# Designing a minibinder against the Vsr endonuclease

The target is the DNA mismatch endonuclease Vsr from Hyphomicrobiales.

Target sequence: MALVKGKNTKPELFVQGIVSELRFRFDTHGANVPGRPDLVFARRRKVIFVHGCFWHRHGRPGCWRSRLPKTRLDFWQPKLAANVTRDRKVGRQLRKDGWKALVIWECEAIPKNRTVLARKIQKFLRA

Starting binder: QTAEERAEAKRLFAEFIPYFAEVINRPVEALSVEPANNGKGEFIYRLRFDGMVLPLPATPKIMAELVREFREMVEQ

All structures and binding effects here come from computation, and none has been measured.

## The binder's strands and first helix

Problem: Does changing the binder's methionine 52 to glutamine leave predicted binding better or worse than in the starting design?

Solution: Better. Met52, on the third strand, lies against the target's Trp55, whereas polar Gln52 has no lasting partner. Elsewhere, the binder's Arg26 gains a salt bridge to the target's Glu106, which may explain the improvement. This mutant becomes the parent, the best design so far and the base for further substitutions.

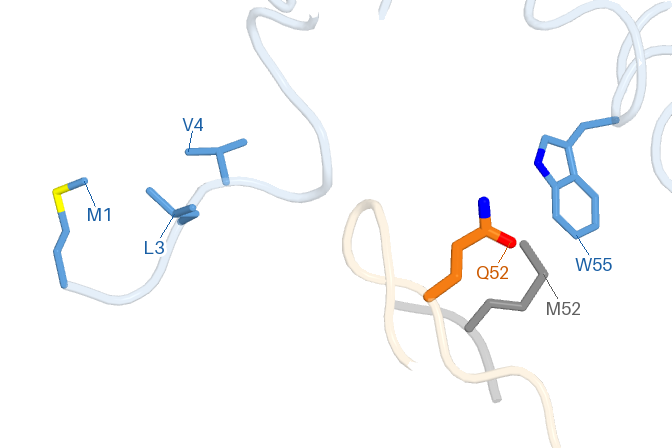
Methionine 52 to glutamine near the target's Met1, Leu3, Val4 and Trp55, with the old side chain gray, the new one orange and target residues blue. Throughout, dashed lines are the polar contacts of just the one model drawn; the text follows the consensus of the predictions, so the two can differ.

Problem: Does combining phenylalanine 20 to tryptophan, phenylalanine 49 to methionine, proline 57 to leucine and glutamate 69 to glutamine strengthen binding?

Solution: No, predicted binding gets much weaker. Position 20 moves from the target's Trp55 to Trp76, and the binder's Ile24 also leaves Trp55, although Met49 stays against it. Gln69 keeps the hydrogen bonds to the target's Lys70 and Thr71 but loses the charge and the packing against its Pro69. Any of these losses could contribute.

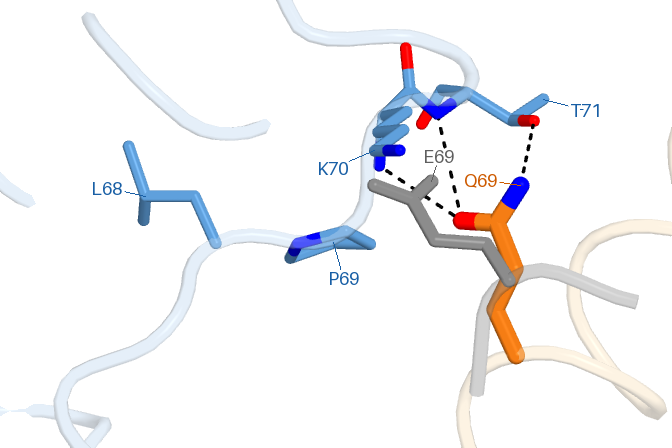
Glutamate 69 to glutamine beside the target's Leu68, Pro69, Lys70 and Thr71.

Problem: Would glutamate 22 to arginine, asparagine 25 to serine and glutamate 65 to arginine together be a step backward?

Solution: No, the prediction is more like standing still, and the parent stays. Positions 22 and 26 lose their salt bridges to the target's Arg65 and Glu106, while Ser25 still hydrogen-bonds to Glu106. The binder shifts, bringing its Phe49 against the target's Phe75 and Trp76, which perhaps compensates.

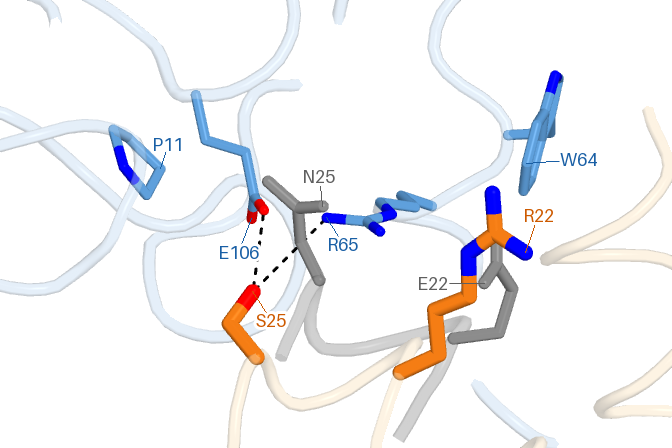
Asparagine 25 to serine and glutamate 22 to arginine near the target's Trp64, Arg65 and Glu106.

Problem: Is the mutant with phenylalanine 20 to asparagine, leucine 54 to tyrosine and phenylalanine 70 to arginine a gain, a loss or neutral?

Solution: A large predicted loss, with no reliable bound arrangement. In the parent, these three hydrophobic residues together cover the target's Trp55, Pro69, Phe75, Trp76 and Lys79. Polar and charged replacements probably suit this mostly oily surface poorly, though their individual effects cannot be separated.

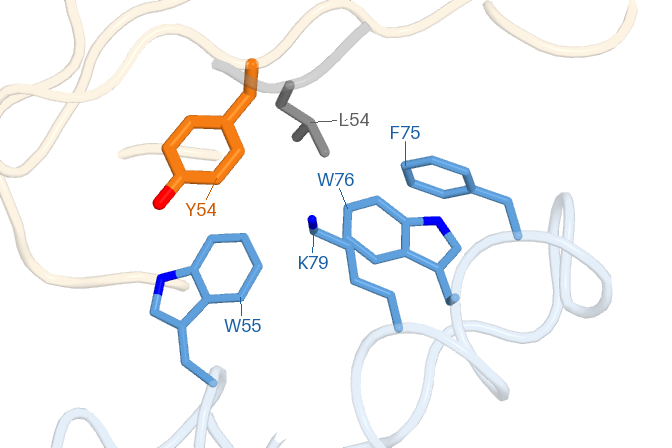
Leucine 54 to tyrosine, overlaid on the parent's pose, beside the target's Trp55, Phe75, Trp76 and Lys79.

## The binder's two helices

Problem: Would you expect glutamate 65 to lysine, leucine 66 to alanine, glutamate 72 to aspartate and glutamine 76 to tyrosine to help engage the target?

Solution: No, they should hinder engagement severely, and the binder's placement becomes uncertain. The parent's Glu65 and Leu66, on the second helix, rest against the target's Thr71, while positions 72 and 76 make little contact. Alanine removes packing and lysine adds positive charge near a basic target loop, both plausible costs.

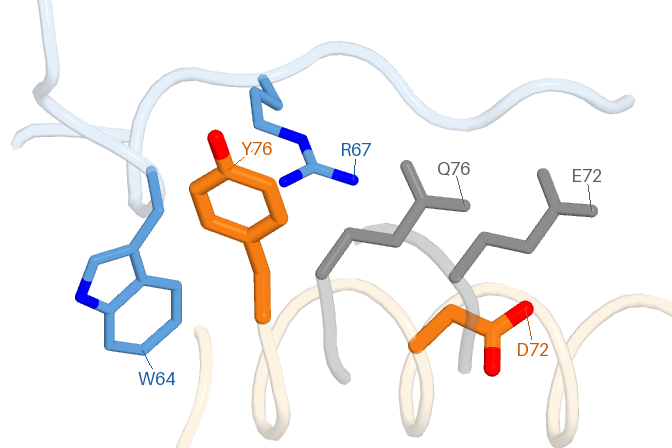
Glutamine 76 to tyrosine and glutamate 72 to aspartate near the target's Trp64 and Arg67.

Problem: Do isoleucine 24 to tryptophan, aspartate 50 to glutamine and glutamate 69 to tyrosine leave binding better or worse?

Solution: Far worse in the prediction, which finds no dependable complex. The parent's Ile24 fits against the target's Phe54 and Trp55, Asp50 touches the target's Gly6, and Glu69 hydrogen-bonds to the target's Lys70 and Thr71. Large rings at 24 and 69 may crowd these sites, and tyrosine is unlikely to reproduce a carboxylate's bonds.

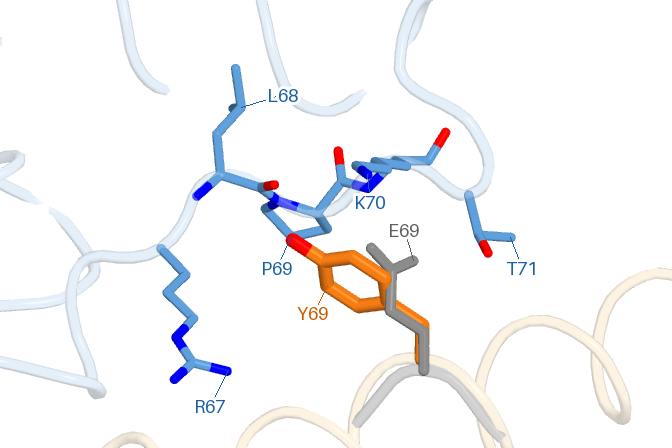
Glutamate 69 to tyrosine, overlaid on the parent's pose, beside the target's loop from Arg67 to Thr71.

Problem: Does valine 23 to phenylalanine strengthen binding?

Solution: No, predicted binding gets weaker. Val23, on the first helix, touches the target's Phe54, and the larger ring also reaches Trp64 and Arg65. However, the binder's Glu22, Arg26 and Asp50 lose contact with the target's Trp64, Thr9 and Gly6, respectively. The extra bulk may disturb the surrounding fit.

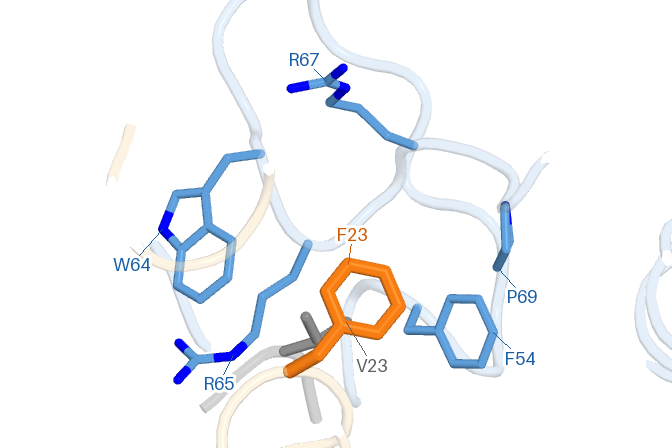
Valine 23 to phenylalanine among the target's Phe54, Trp64, Arg65, Arg67 and Pro69.

Problem: Would aspartate 50 to glutamate, leucine 66 to phenylalanine, phenylalanine 70 to arginine and glutamine 76 to methionine be a step backward?

Solution: Yes, predicted binding worsens sharply, and no convincing complex emerges. Arginine again replaces the ring lying on the target's Pro69 and Trp76, making it a suspect, though it is not tested alone. A bulkier residue 66 could also crowd the target's Thr71.

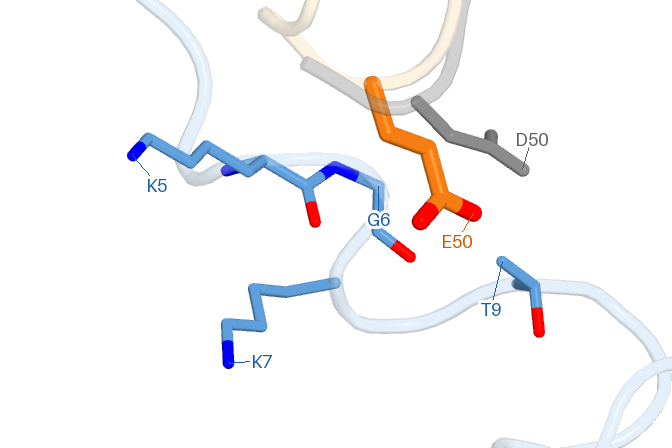
Aspartate 50 to glutamate, overlaid on the parent's pose, near the target's Lys5, Gly6, Lys7 and Thr9.

Problem: Is glutamate 65 to glutamine a gain, a loss or neutral?

Solution: Neutral, as computed, so the parent is retained. Both side chains rest against the target's Thr71. They are similar in size, and the negative charge appears dispensable at this spot on the second helix.

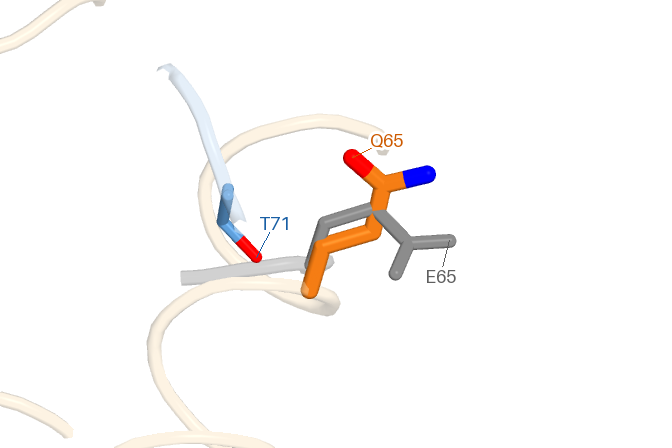
Glutamate 65 to glutamine beside the target's Thr71.

Problem: Would you expect asparagine 25 to serine, leucine 54 to phenylalanine and methionine 73 to alanine to help engagement?

Solution: No, they should hinder it. The binder's Phe54 adds the target's Trp55 to leucine's partners, and Ser25 hydrogen-bonds to the target's Arg65 and Glu106. But Ala73 gives up packing against the target's Arg67, and the binder's Arg26 loses its salt bridge. These contacts do not identify which substitution is responsible.

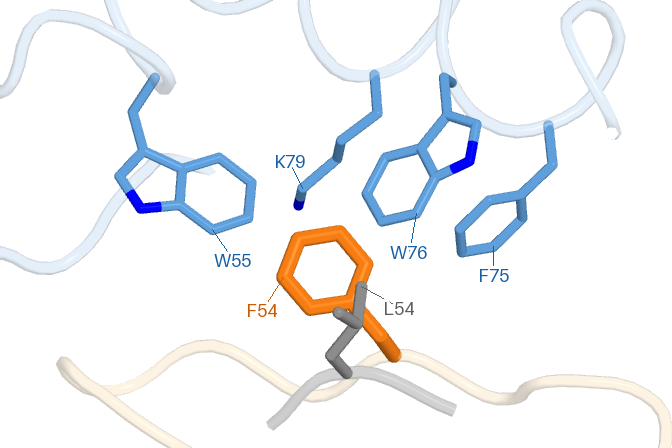
Leucine 54 to phenylalanine beside the target's Trp55, Phe75, Trp76 and Lys79.

Problem: Does glutamate 69 to isoleucine leave binding better or worse?

Solution: Far worse, by prediction: this substitution alone leaves the binder without a well-defined position. Glu69 hydrogen-bonds to the backbone of the target's Lys70 and Thr71, and to Thr71's side chain. Isoleucine's side chain can form none of these bonds, suggesting that glutamate anchors the second helix to this loop.

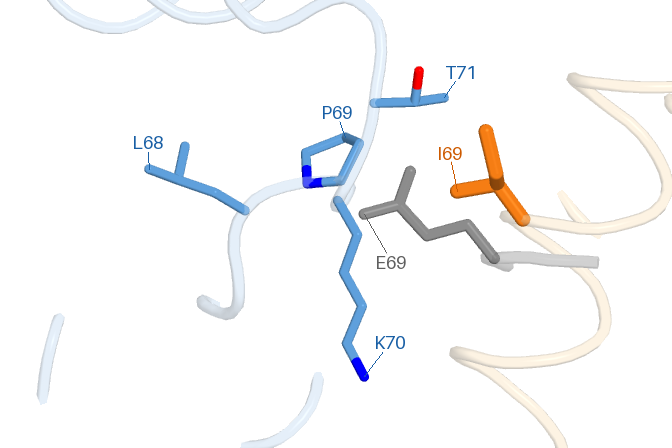
Glutamate 69 to isoleucine beside the target's Leu68, Pro69, Lys70 and Thr71.

Problem: Do glutamate 22 to tryptophan, valine 23 to glutamate, leucine 54 to tryptophan and glutamate 65 to asparagine strengthen binding?

Solution: No, predicted binding is much weaker, with no trustworthy pose. Trp22 cannot form the parent's salt bridge to the target's Arg65, and Glu23 puts a charge where valine meets the target's Phe54. Tryptophan may also be too large for the binder's position 54, so several causes are possible.

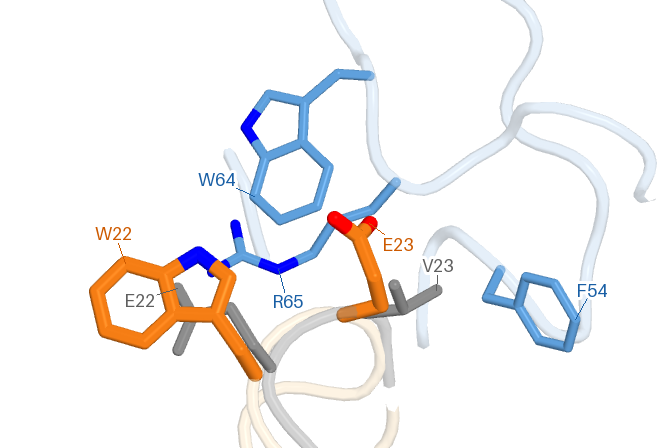
Glutamate 22 to tryptophan and valine 23 to glutamate, overlaid on the parent's pose, near the target's Phe54, Trp64 and Arg65.

## The target's aromatic patch and adjoining loop

Problem: Would isoleucine 24 to valine, leucine 54 to lysine and methionine 73 to alanine be a step backward?

Solution: No, a predicted step forward, and this mutant becomes the parent. Val24 preserves contact with the target's Phe54 and Trp55. Lys54 trades the target's Phe75, Trp76 and Lys79 for Trp55, and Ala73 leaves its Arg67. Farther along the third strand, Leu56 now meets the target's Phe75, and Pro57 gains a backbone hydrogen bond to the target's Arg72. Better seating of this strand may explain the gain, but no one substitution can be credited.

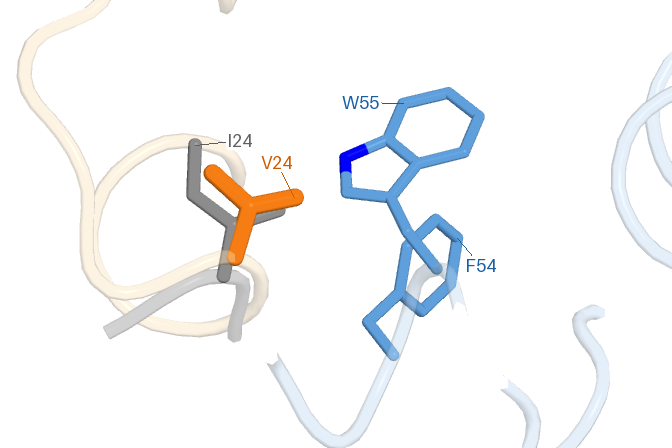
Isoleucine 24 to valine against the target's Phe54 and Trp55.

Problem: In this new parent, is valine 23 to phenylalanine a gain, a loss or neutral?

Solution: A predicted loss. The ring again adds the target's Trp64 and Arg65 to its partners, and the binder's Phe20 gains contact with the target's Phe54. Nothing is visibly lost, so the contacts do not explain the result. Still, valine is favored in two different parents.

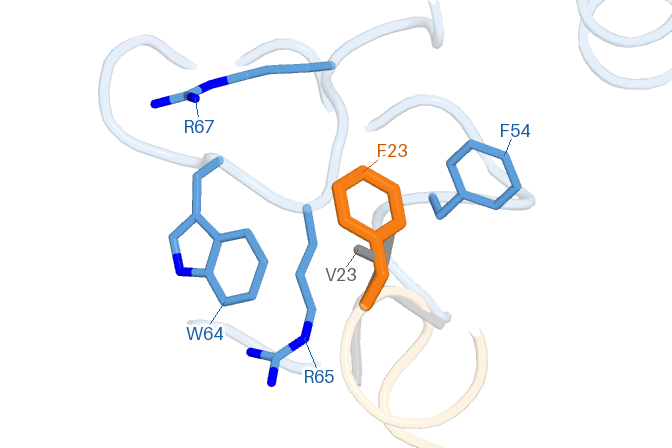
Valine 23 to phenylalanine among the target's Phe54, Trp64, Arg65 and Arg67.

Problem: Would you expect glutamate 22 to aspartate, proline 55 to threonine and glutamate 69 to glutamine to help engagement?

Solution: No, they should hinder it greatly, leaving the binding mode unresolved. Shorter Asp22 may struggle to reach the target's Arg65, while the parent's Pro55 only grazes the target's Phe75. Gln69 removes the charge beside the target's Lys70. Both mutants carrying it fare very poorly, although each has other substitutions.

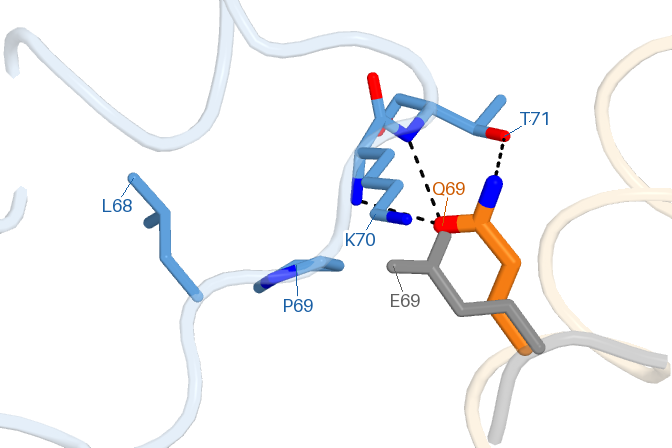
Glutamate 69 to glutamine next to the target's loop residues Leu68 to Thr71.

Problem: Do arginine 26 to glutamine, alanine 30 to glycine, lysine 54 to phenylalanine and isoleucine 62 to glutamate leave binding better or worse?

Solution: Better, as modelled, making this the new parent. The binder's Phe54 spans the target's Trp55, Phe75, Trp76 and Lys79, where lysine reached only Trp55. Glu62 adds a salt bridge to the target's Arg72, as does the binder's unchanged Glu42. Gln26 exchanges the bridge to the target's Glu106 for a hydrogen bond to Trp55, and position 30 stays out of contact. Aromatic packing and charge pairing may both help, though phenylalanine 54 also appeared in an earlier mutant predicted to bind more weakly.

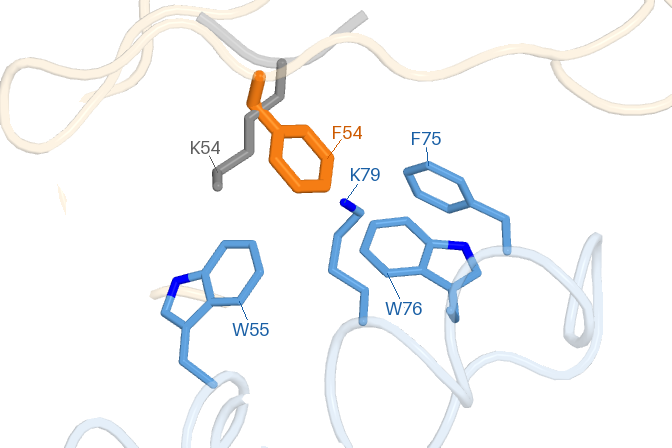
Lysine 54 to phenylalanine among the target's Trp55, Phe75, Trp76 and Lys79.

Problem: Do leucine 47 to phenylalanine, glutamine 52 to arginine, valine 53 to threonine and methionine 63 to alanine strengthen binding?

Solution: No, predicted binding gets weaker. None of these positions holds a stable contact in the parent. Arg52 now approaches the target's Arg86, where like charges may repel, and the binder's Phe54 loses the target's Trp76. The other three substitutions could act indirectly through the binder's fold.

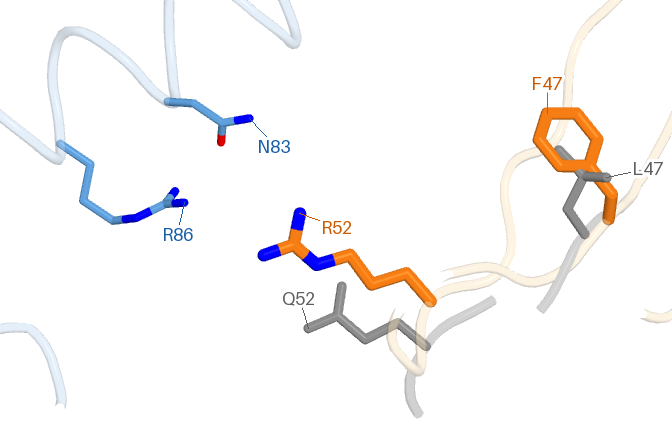
Glutamine 52 to arginine and leucine 47 to phenylalanine, with the target's Asn83 and Arg86.

Problem: Would valine 24 to proline be a step backward?

Solution: Yes, predicted binding worsens greatly. Position 24 loses the target's Phe54 and Trp55, and the binder adopts a different pose. Proline lacks the backbone hydrogen that helical bonding needs, so it probably distorts the end of the first helix.

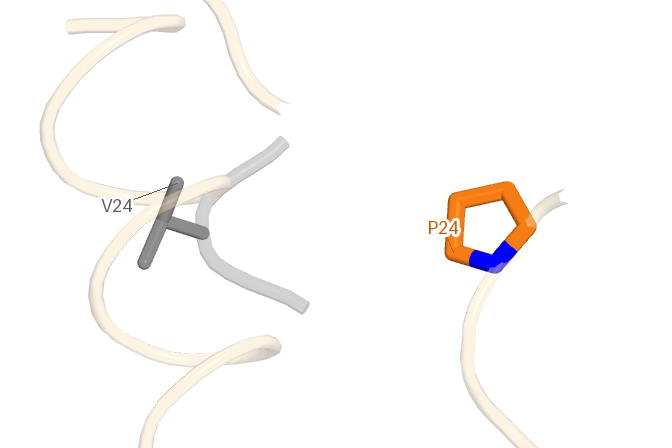
Valine 24 to proline, with the parent overlaid on the mutant's pose and no target residue close enough to draw.

## What the target wants from a binder

The best design carries isoleucine 24 to valine, arginine 26 to glutamine, alanine 30 to glycine, methionine 52 to glutamine, leucine 54 to phenylalanine, isoleucine 62 to glutamate and methionine 73 to alanine. It is predicted to bind far better than the starting design, with a confidently modelled interface.

Final binder: QTAEERAEAKRLFAEFIPYFAEVVNQPVEGLSVEPANNGKGEFIYRLRFDGQVFPLPATPKEMAELVREFREAVEQ

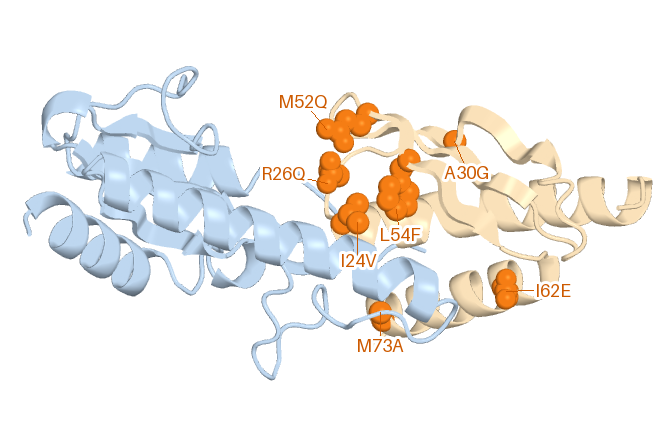
The final complex, with the target pale blue, the binder pale orange and side chains that differ from the start as orange spheres.

The predictions favor hydrophobic cover for the target's Phe54, Trp55, Phe75 and Trp76. The binder supplies it with phenylalanines at 20, 49, 54 and 70, leucine at 56 and compact valines at 23 and 24. Position 54 is adaptable, since lysine also appears in an improved design.

Against the target's basic loop, the predictions favor acidic partners. The binder's Glu69 has the clearest support, hydrogen-bonding to the target's Lys70 and Thr71. Glu22 pairs with the target's Arg65, and Glu42 and Glu62 with its Arg72, though none of these three is tested alone. Position 65 accepts neutral glutamine, and glutamine is preferred over methionine at 52.

The clearest things to avoid, on these predictions, are phenylalanine at 23, proline at 24 and isoleucine at 69. Combined substitutions also cast doubt on other replacements of Glu69 and on arginine at 52 or 70. A side chain that touches more of the target does not necessarily improve predicted binding.